Reading a minibinder interface on a ribosomal RNA methyltransferase

The target, ribosomal RNA small subunit methyltransferase G from Hyphomicrobiales: MSADIRFDSLKTIVPAVSRETADRLIAFEDLFRKWSKAINLASPSTLADLWNRHILDSAQLFPLAKEATRWLDIGSGGGFPGIVTACFLAERSGGCIDLVESAGKKAAFLRTAAGHLYVPARVHSARIESMWEKIETPQVVTARALASLGDLFTLAEPWLSDGAKALFQKGRDYQREIDESRVGWSFDLVKHPSAIDQASVILEISNLRRKTD

The starting design, a minibinder of 72 residues: SEEDEEKDRKFYPEIRRLMAEKLIDFFDGKITKQQALNAVWEKAKQFPNENLGAAVFDEYIDMVNAVEEAKQ

Here is the predicted structure of the unmutated complex.
């Protein structure tokens, strides 16, 4: 796939994307592909369609919070969505994102990527709960493929109850997870269909509170 | 000082880029482990905040070790 085809695909997701940001994302795709085999970042099937299934899938979050400059990605893994978001934030004044990943080899990869791409990402090699008092409440918290929705609420509660908005990427069972989480949690919800996978959704969550009966 | 804090903020992105470049070169087999460590050490010593410079270099050592382990 050529660089022009990659750029055009990004514009359908993020119309304002620059060539500079697209070039960063292409460089990230190359770095991820090179290192993934050595660090076990992704399966071979994932590598077959990395641009669509990971780069574009991550990029679609950015337009949902156009004015947010302070982001937090929990369970960052191989950098989806965290590093992709950092690439977009690199052109936004005051843009920054914290990435939390407990696996040492993955955190090393994320730090290498952030430095190589020259993007405003700070990588924390730590458990999410240990960062509750070390990371000031962001405007946006993101997660993909980390945990059930209820577990995500528990992991992110200190930030989400303090005014942060969540953008959580969920798969086919998202409605069941929403229904189950309503038992213990009160929250506002907007569902955004995924532009990449018909079975997937982005859950925009605000005003999270634990129910007390 | 405020001037030293400003220098630390500007210095950190630069050293992060150097660290990434040397790690990629080490991963690719273009330089040795010791060459990767030495190049970044000389830059890390320039941090006005000695504790920040030491922490950055410790982080880099962990990254180099993770890459070394991945290469085996």
């Amino acid at each position: 796939m050529s660089a022009d085809i990659r750029f055009d695909s990004l514009k359908t997701i993020v119309p304002a994307v620059s060539r500079e940001t697209a070039d960063r994302l292409i460089a990230f795709e190359d770095l991820f592909r090179k290192w993934s085999k050595a660090i076990n970042l992704a399966s071979p099937s994932t590598l077959a369609d990395l641009w669509n299934r990971h780069i574009l899938d991550s990029a679609q979050l950015f337009p949902l919070a156009k004015e947010a400059t302070r982001w937090l990605d929990i369970g960052s893994g191989g950098g989806f969505p965290g590093i992709v978001t950092a690439c977009f934030l690199a052109e936004r004044s005051g843009g920054c994102i914290d990435l939390v990943e407990s696996a040492g080899k993955k955190a090393a990869f994320l730090r290498t990527a952030a430095g190589h791409l020259y993007v405003p990402a700070r990588v924390h090699s730590a458990r999410i709960e240990s960062m509750w008092e070390k990371i000031e409440t962001p405007q946006v918290v993101t997660a993909r493929a980390l945990a059930s929705l209820g577990d995500l609420f528990t992991l992110a509660e200190p930030w989400l109850s303090d005014g942060a908005k969540a953008l959580f990427q969920k798969g086919r069972d998202y409605q069941r997870e929403i229904d189950e989480s309503r038992v213990g949690w009160s929250f506002d919800l907007v569902k955004h269909p995924s532009a990449i996978d018909q079975a997937s959704v982005i859950l925009e969550i605000s005003n999270l509170r634990r129910k007390t009966d | 000082s405020e001037e030293d804090e400003e220098k630390d903020r500007k210095f950190y992105p630069e050293i992060r880029r150097l660290m990434a470049e040397k790690l990629i070169d080490f991963f690719d087999g273009k330089i040795t482990k010791q060459q990767a460590l030495n190049a970044v050490w000389e830059k890390a010593k320039q941090f006005p905040n000695e504790n920040l410079g030491a922490a950055v270099f410790d982080e880099y050592i962990d990254m180099v070790n993770a890459v070394e382990e991945a290469k085996q």

The site is mostly helical. One stretch of the target supplies Leu31, Lys34, Trp35 and Ala38, and another supplies Lys105, Ala108, Arg111, Thr112, Gly115 and His116, with Tyr118 in an adjoining loop. The binder faces it with helices 1 and 3.

Every structure and binding effect described here is computed, not measured. Each design makes substitutions in the working design, meaning the best binder so far, and is compared with it.

Q: What does F27L+E69G do? Binder Phe27, in helix 1, packs against target Lys34, Trp35 and Ala38, while Glu69, in helix 3, grazes target Lys105.

A: The pair is expected to reduce affinity. Leu27 keeps Trp35 and Ala38 but loses Lys34, Gly69 has no stable contact, and binder Ala66 leaves Lys105. A smaller side chain at 27 or a helix loosened by glycine could each be responsible.

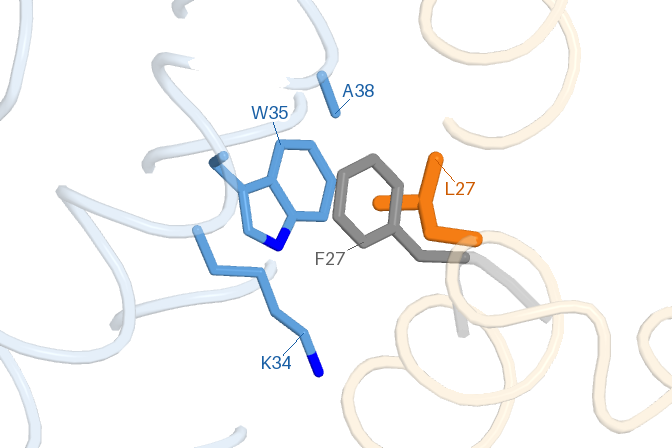
F27L beside target Lys34, Trp35 and Ala38, with the old side chain in gray, the new one in orange and target residues in blue. The close-ups each come from a single predicted structure, whose polar contacts are dashed; the description keeps to bonds found in a majority of the models.

Q: How does L23M fare? Binder Leu23, in helix 1, only just reaches target Trp35 and Thr112.

A: It ranks far higher and becomes the working design. Met23 packs against both residues, and binder Ala70 takes over from Ala66 against target Lys105. Methionine is longer and more flexible than leucine, so it probably fills space that the branched side chain leaves open.

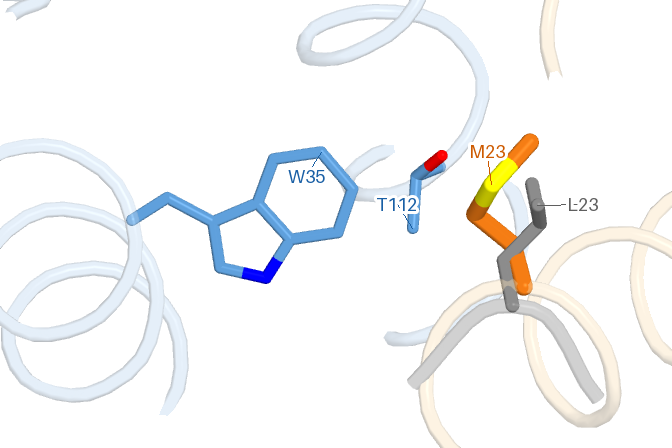
L23M with target Trp35 and Thr112.

Q: What about R16S+K71W? Binder Arg16, in helix 1, sits near the like charge of target Arg111, and Lys71, in helix 3, brushes target Ala38 and Ile39.

A: The calculation disfavors it. Ser16 just reaches target Gly115, Trp71 makes the same light contacts as lysine, and binder Pro13 loses target Tyr118. Removing a possible repulsion does not pay off in this pairing, and the large ring finds no extra packing.

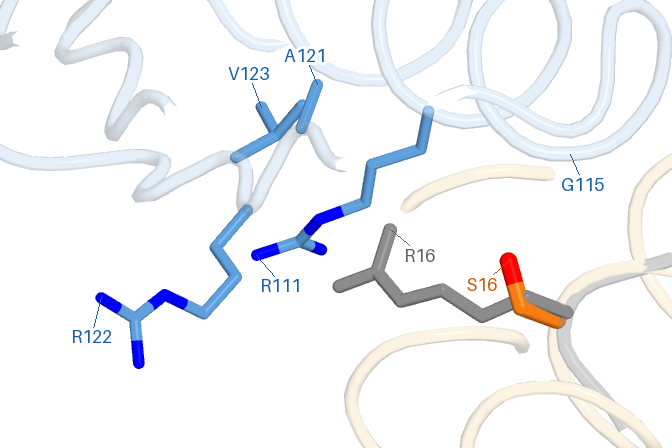
R16S with target Arg111, Gly115, Ala121, Arg122 and Val123.

Q: What happens with R17E+I24F? In binder helix 1, Arg17 rests on target Tyr118, and Ile24 on target Leu31, Thr112 and His116.

A: This design scores far below the working design. The complex cannot be modelled with confidence, so there are no new contacts to read. The charge reversal may be unsuitable, or the ring may crowd the space that isoleucine fills.

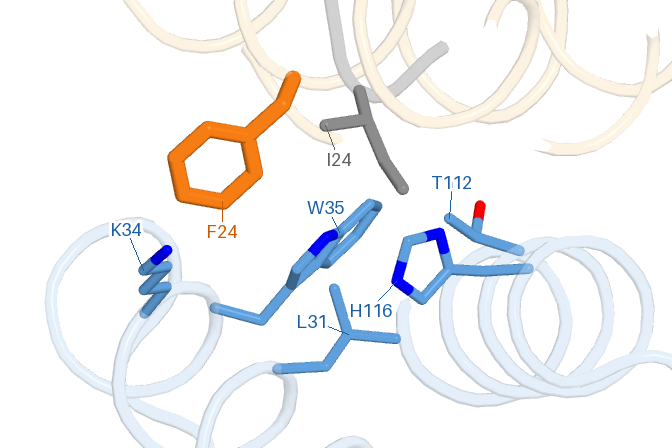
I24F with target Leu31, Lys34, Trp35, Thr112 and His116.

Q: And R17H+E50P? Binder Arg17 packs on target Tyr118, while Glu50, in helix 3, has no regular partner on the target.

A: The pair is predicted to be advantageous, and both substitutions are carried forward. His17 keeps Tyr118, packs against target His116 and hydrogen bonds to the backbone of target Gly115. Binder Glu21 gains a hydrogen bond to His116, Pro13 leaves Tyr118, and Arg16 is no longer close to target Arg111. The compact, polar ring plausibly suits this helix end, although Pro50, which stays off the target, may contribute through the binder's fold.

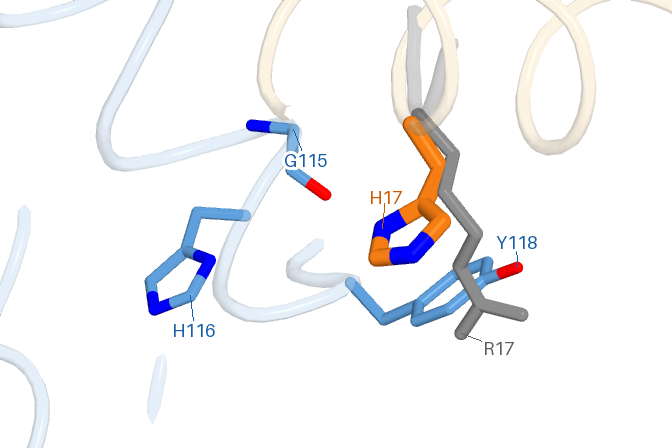
R17H with target Gly115, His116 and Tyr118.

Q: How does E21V+E59F compare? Binder Glu21 hydrogen bonds to target His116, and Glu59, in helix 3, packs against target Arg111 and forms a salt bridge with it.

A: It is expected to reduce affinity sharply. Neither new residue holds a contact, and binder Met63 loses target Ala108. Hydrophobic side chains cannot replace these polar interactions, which likely explains the drop, though the share of each is unknown.

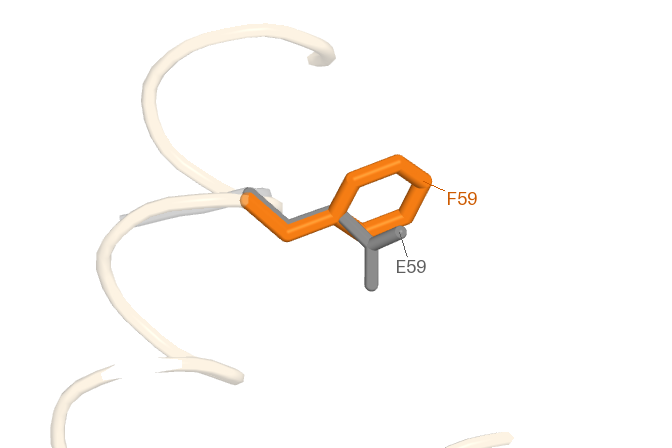
E59F, with the previous binder laid onto the new pose.

Q: What is the effect of F57Y? Binder Phe57, in helix 3, makes no consistent contact with the target.

A: It is predicted to be tolerated, ranking about level, and is not kept. Tyr57 also stays off the target, so its added hydroxyl apparently has little to gain or disturb.

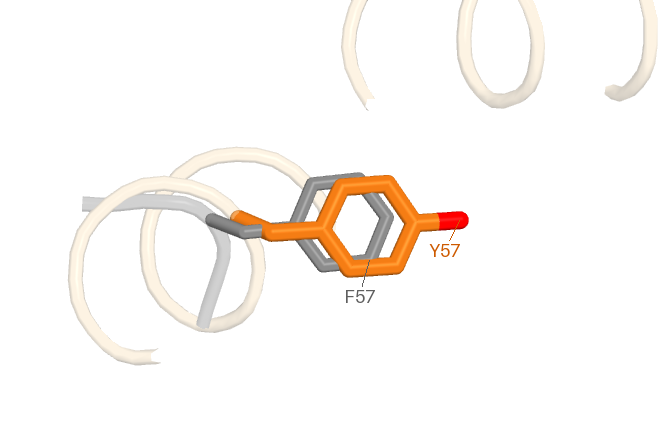
A close-up of F57Y in the binder.

Q: Where does R16L+I24L land? Binder Arg16 now brushes target Gly115 and Arg122, and Ile24 packs on target Leu31, Thr112 and His116.

A: It ranks lower. Leu16 only skims Gly115, Leu24 trades Leu31 for target Trp35, and binder His17 stops packing on His116. Leucine matches isoleucine in size but branches differently, which may unsettle the local fit, but the change at 16 could also account for the result.

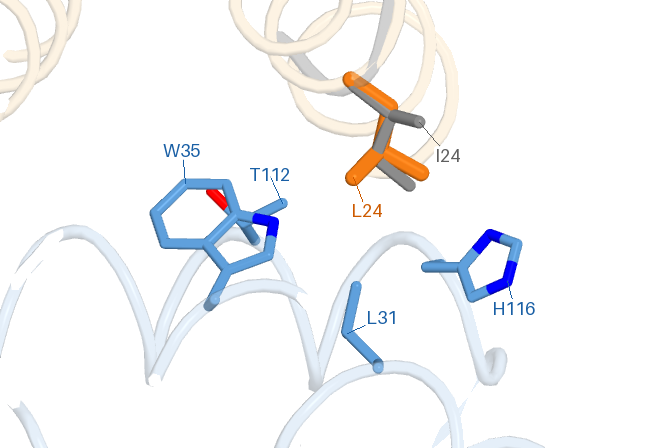
I24L with target Leu31, Trp35, Thr112 and His116.

Q: What comes of H17R+F27I? Binder His17 bonds to the target's Gly115 backbone and packs on His116 and Tyr118, while Phe27 at this stage lies against target Trp35 and Ala38.

A: The design scores below the working design. Arg17 retains only Tyr118, and binder Glu21 loses its bond to His116. Ile27 keeps both partners, and binder Ala66 picks up target Gly104. The lost contacts fit a role for histidine in organizing this end of the interface, though losing the ring at 27 may matter too.

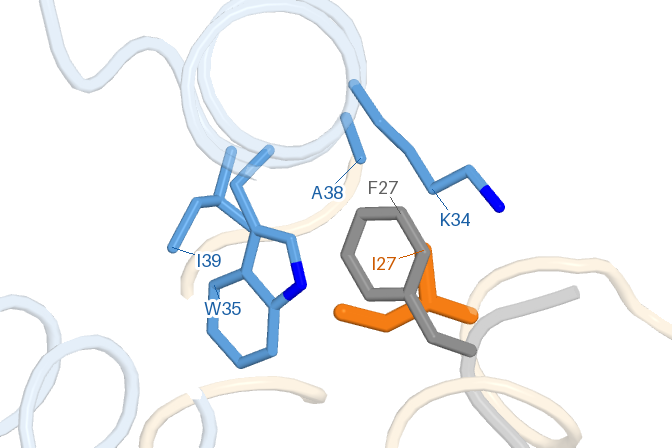
F27I with target Lys34, Trp35, Ala38 and Ile39.

Q: What does I24E+M63K do? Binder Ile24 sits against target Leu31, Thr112 and His116, and Met63, in helix 3, against target Ala108 and Arg111.

A: It is disfavored by the calculation. Glu24 loses Leu31 but hydrogen bonds to His116. Lys63 packs on target Ala107 and Ala108 and bonds to Ser125, while bringing positive charge near Arg111. Binder Arg16 gains bonds to the target backbone at Val119 and Ala121, but binder His17, Ala20 and Glu21 all let go of His116. The new hydrogen bonds apparently cannot offset lost packing and added charge in hydrophobic positions.

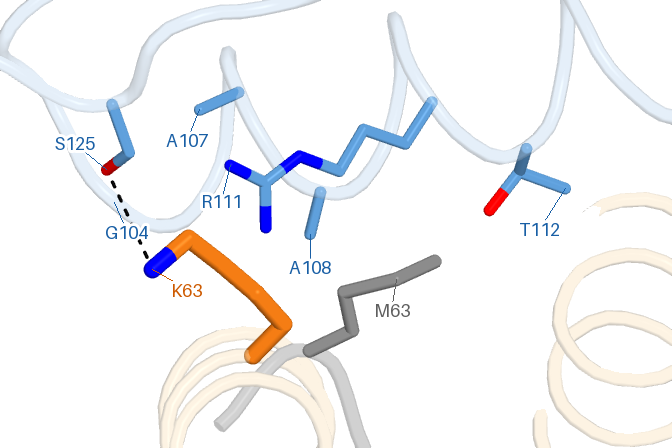
M63K with target Gly104, Ala107, Ala108, Arg111, Thr112 and Ser125.

Q: What about R16M alone? Binder Arg16 lightly touches target Gly115 and Arg122.

A: It is expected to reduce affinity. Met16 makes similarly faint contact, with target Arg111 and Gly115, so the contacts do not explain the result. Together with the serine and leucine designs, it suggests that arginine is worth keeping here.

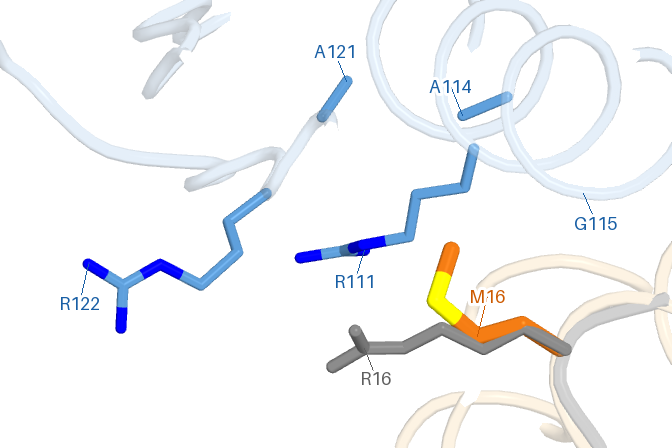
R16M with target Arg111, Ala114, Gly115, Ala121 and Arg122.

Q: How does H17E+D28N fare? Binder His17 engages target Gly115, His116 and Tyr118, and Asp28, further along helix 1, forms a salt bridge with target Lys34.

A: The pair is predicted to be very damaging. The binder takes a different pose, with neither new residue in steady contact. Weakening anchors at opposite ends of the helix's contact face may be enough to dislodge it.

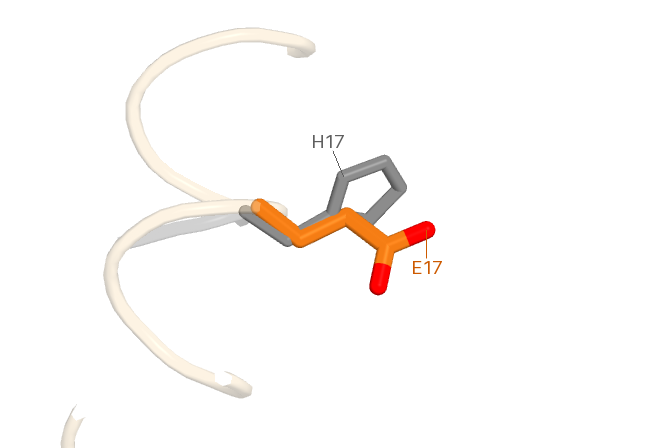
H17E, with the previous binder laid onto the new pose.

Q: What happens with V67I? Binder Val67, in helix 3, packs against target Trp35.

A: The ranking is essentially unchanged, and valine stays. Ile67 keeps Trp35 and also reaches target Ala108. There seems to be room for another carbon, but an added contact need not improve predicted affinity.

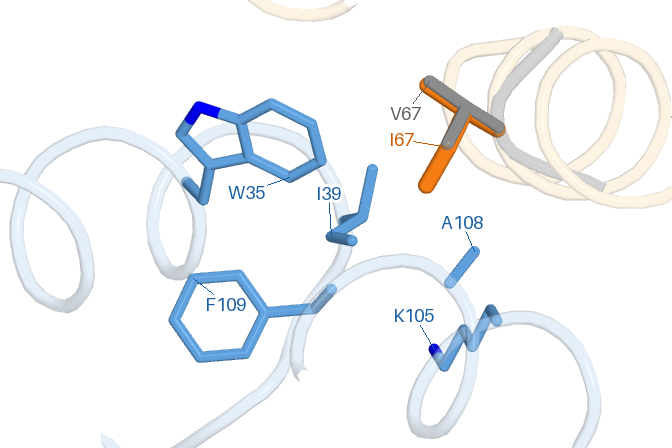
V67I with target Trp35, Ile39, Lys105, Ala108 and Phe109.

Q: And F27N+K71I? Binder Phe27 covers target Trp35 and Ala38, and Lys71 grazes target Ala38 and Ile39.

A: This design ranks far lower. Asn27 keeps only Trp35, Ile71 remains peripheral, and binder Ala66 gains target Gly104. A small polar amide is probably a poor cover for this nonpolar patch. Every design replacing Phe27 does worse, although each carries a second substitution.

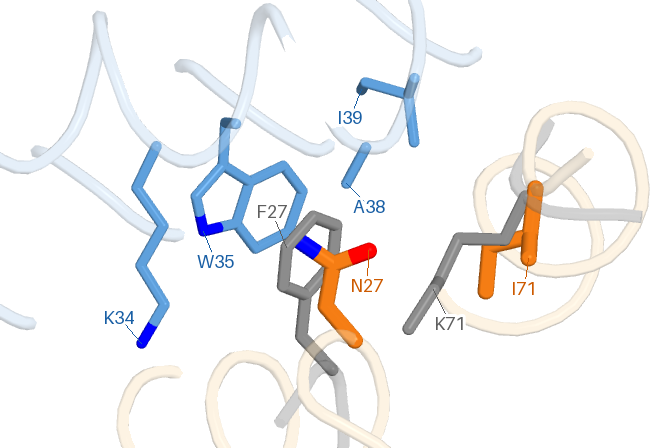
F27N and K71I with target Lys34, Trp35, Ala38 and Ile39.

Q: What is the effect of A20K? Binder Ala20, in helix 1, nestles against target Thr112, Gly115 and His116.

A: It scores below the working design. The pose changes and Lys20 finds no lasting partner. Glycine lets a neighboring helix approach closely, so there is probably too little room for lysine.

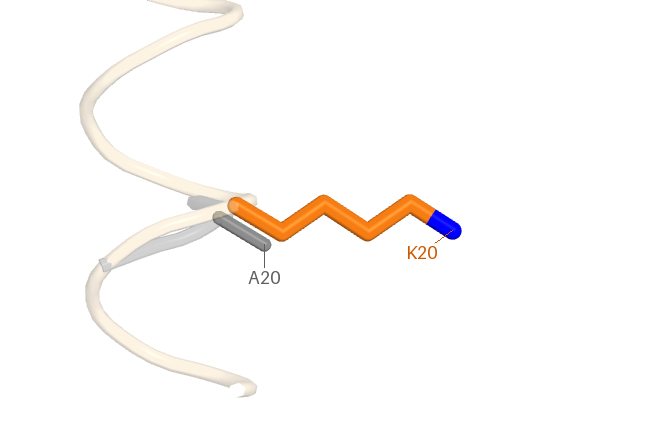
A20K, with the previous binder laid onto the new pose.

Q: How does H17W+A20D compare? Binder His17 and Ala20 both contact target Gly115 and His116, with His17 also on Tyr118 and Ala20 on Thr112.

A: The calculation strongly disfavors it and yields no reliable arrangement of the complex. A bulkier ring and a charge in a tight space are both plausible causes.

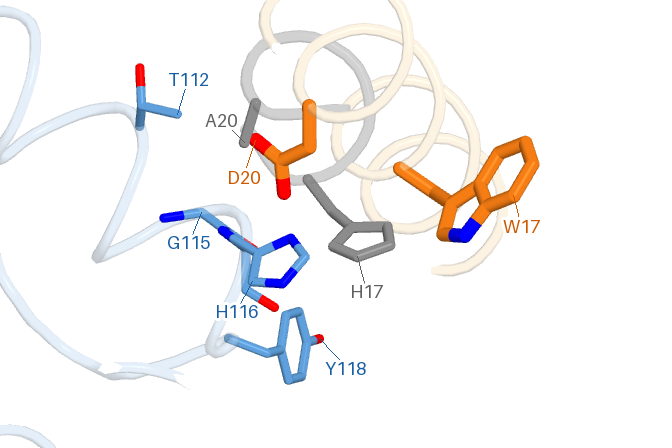
A20D and H17W with target Thr112, Gly115, His116 and Tyr118.

Q: What about A20L? It replaces the binder methyl group that lies against target Thr112, Gly115 and His116 with a larger hydrocarbon side chain.

A: It is expected to reduce affinity greatly. The binder again shifts pose, leaving Leu20 without a stable contact. Since the lysine, aspartate and leucine designs all fall behind, size is the likeliest common problem.

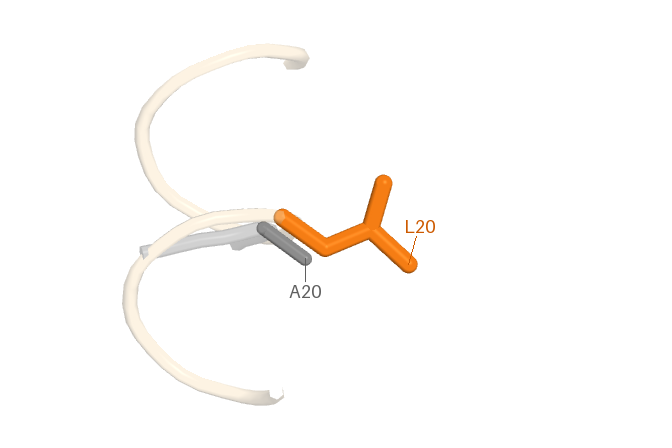
A20L, with the previous binder laid onto the new pose.

Q: What does L18F+P48V do? Neither binder Leu18, in helix 1, nor Pro48, in a loop, is in regular contact with the target.

A: The pair is favored by the calculation and joins the working design. Phe18 and Val48 also stay off the target, so interface contacts offer no explanation. An effect on the binder's own packing or loop shape is possible.

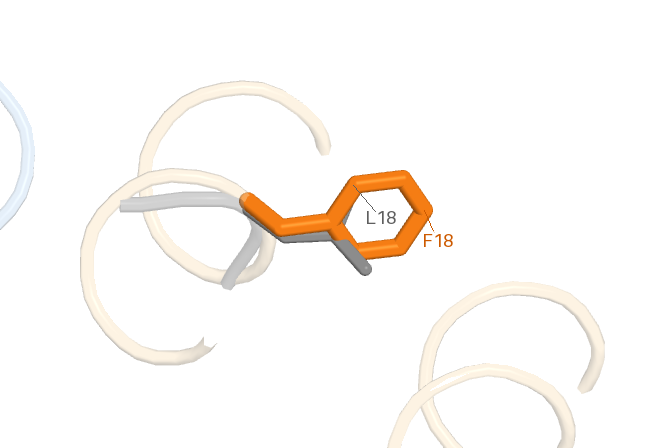
A close-up of L18F in the binder.

The best design overall carries R17H+L18F+L23M+P48V+E50P. It ranks far above the start, and its interface is predicted with confidence.

Its sequence: SEEDEEKDRKFYPEIRHFMAEKMIDFFDGKITKQQALNAVWEKAKQFVNPNLGAAVFDEYIDMVNAVEEAKQ

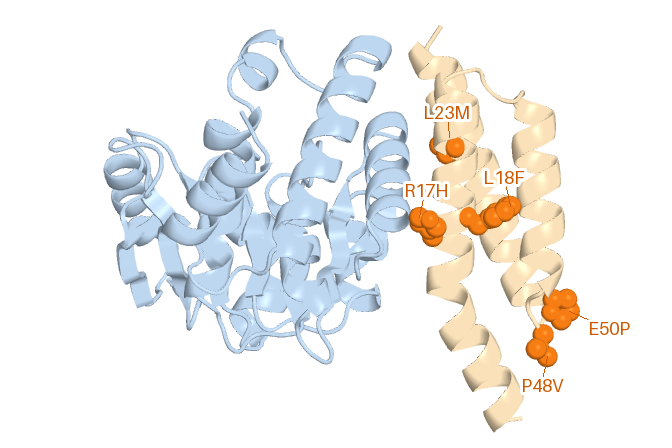
The whole final complex, with the target in pale blue, the binder in pale orange and the side chains that differ from the start as orange spheres.

The predictions favor a closely fitted hydrophobic center. Methionine at binder position 23, the only gain traced to a single substitution, packs on target Trp35 and Thr112. Around it, binder Ile24 meets target Leu31, Thr112 and His116, and Phe27 covers Trp35 and Ala38. Position 20 should stay as small as alanine. On binder helix 3, Met63 lies against target Ala108 and Arg111, valine or isoleucine at 67 meets Trp35, and Ala70 rests on Ile39 and Lys105.

At the rim, the predictions favor matched polar partners: binder His17 for the target's Gly115 backbone, His116 and Tyr118, Glu21 for His116, Asp28 for Lys34, and Glu59 for Arg111. Arginine is preferred at binder position 16, despite its light contacts.

The clearest thing to avoid is bulk at position 20. Designs with paired substitutions also argue against glutamate at 17, charges at 24 and 63, a ring at 24, smaller side chains at 27, and removing the acidic residues at the rim.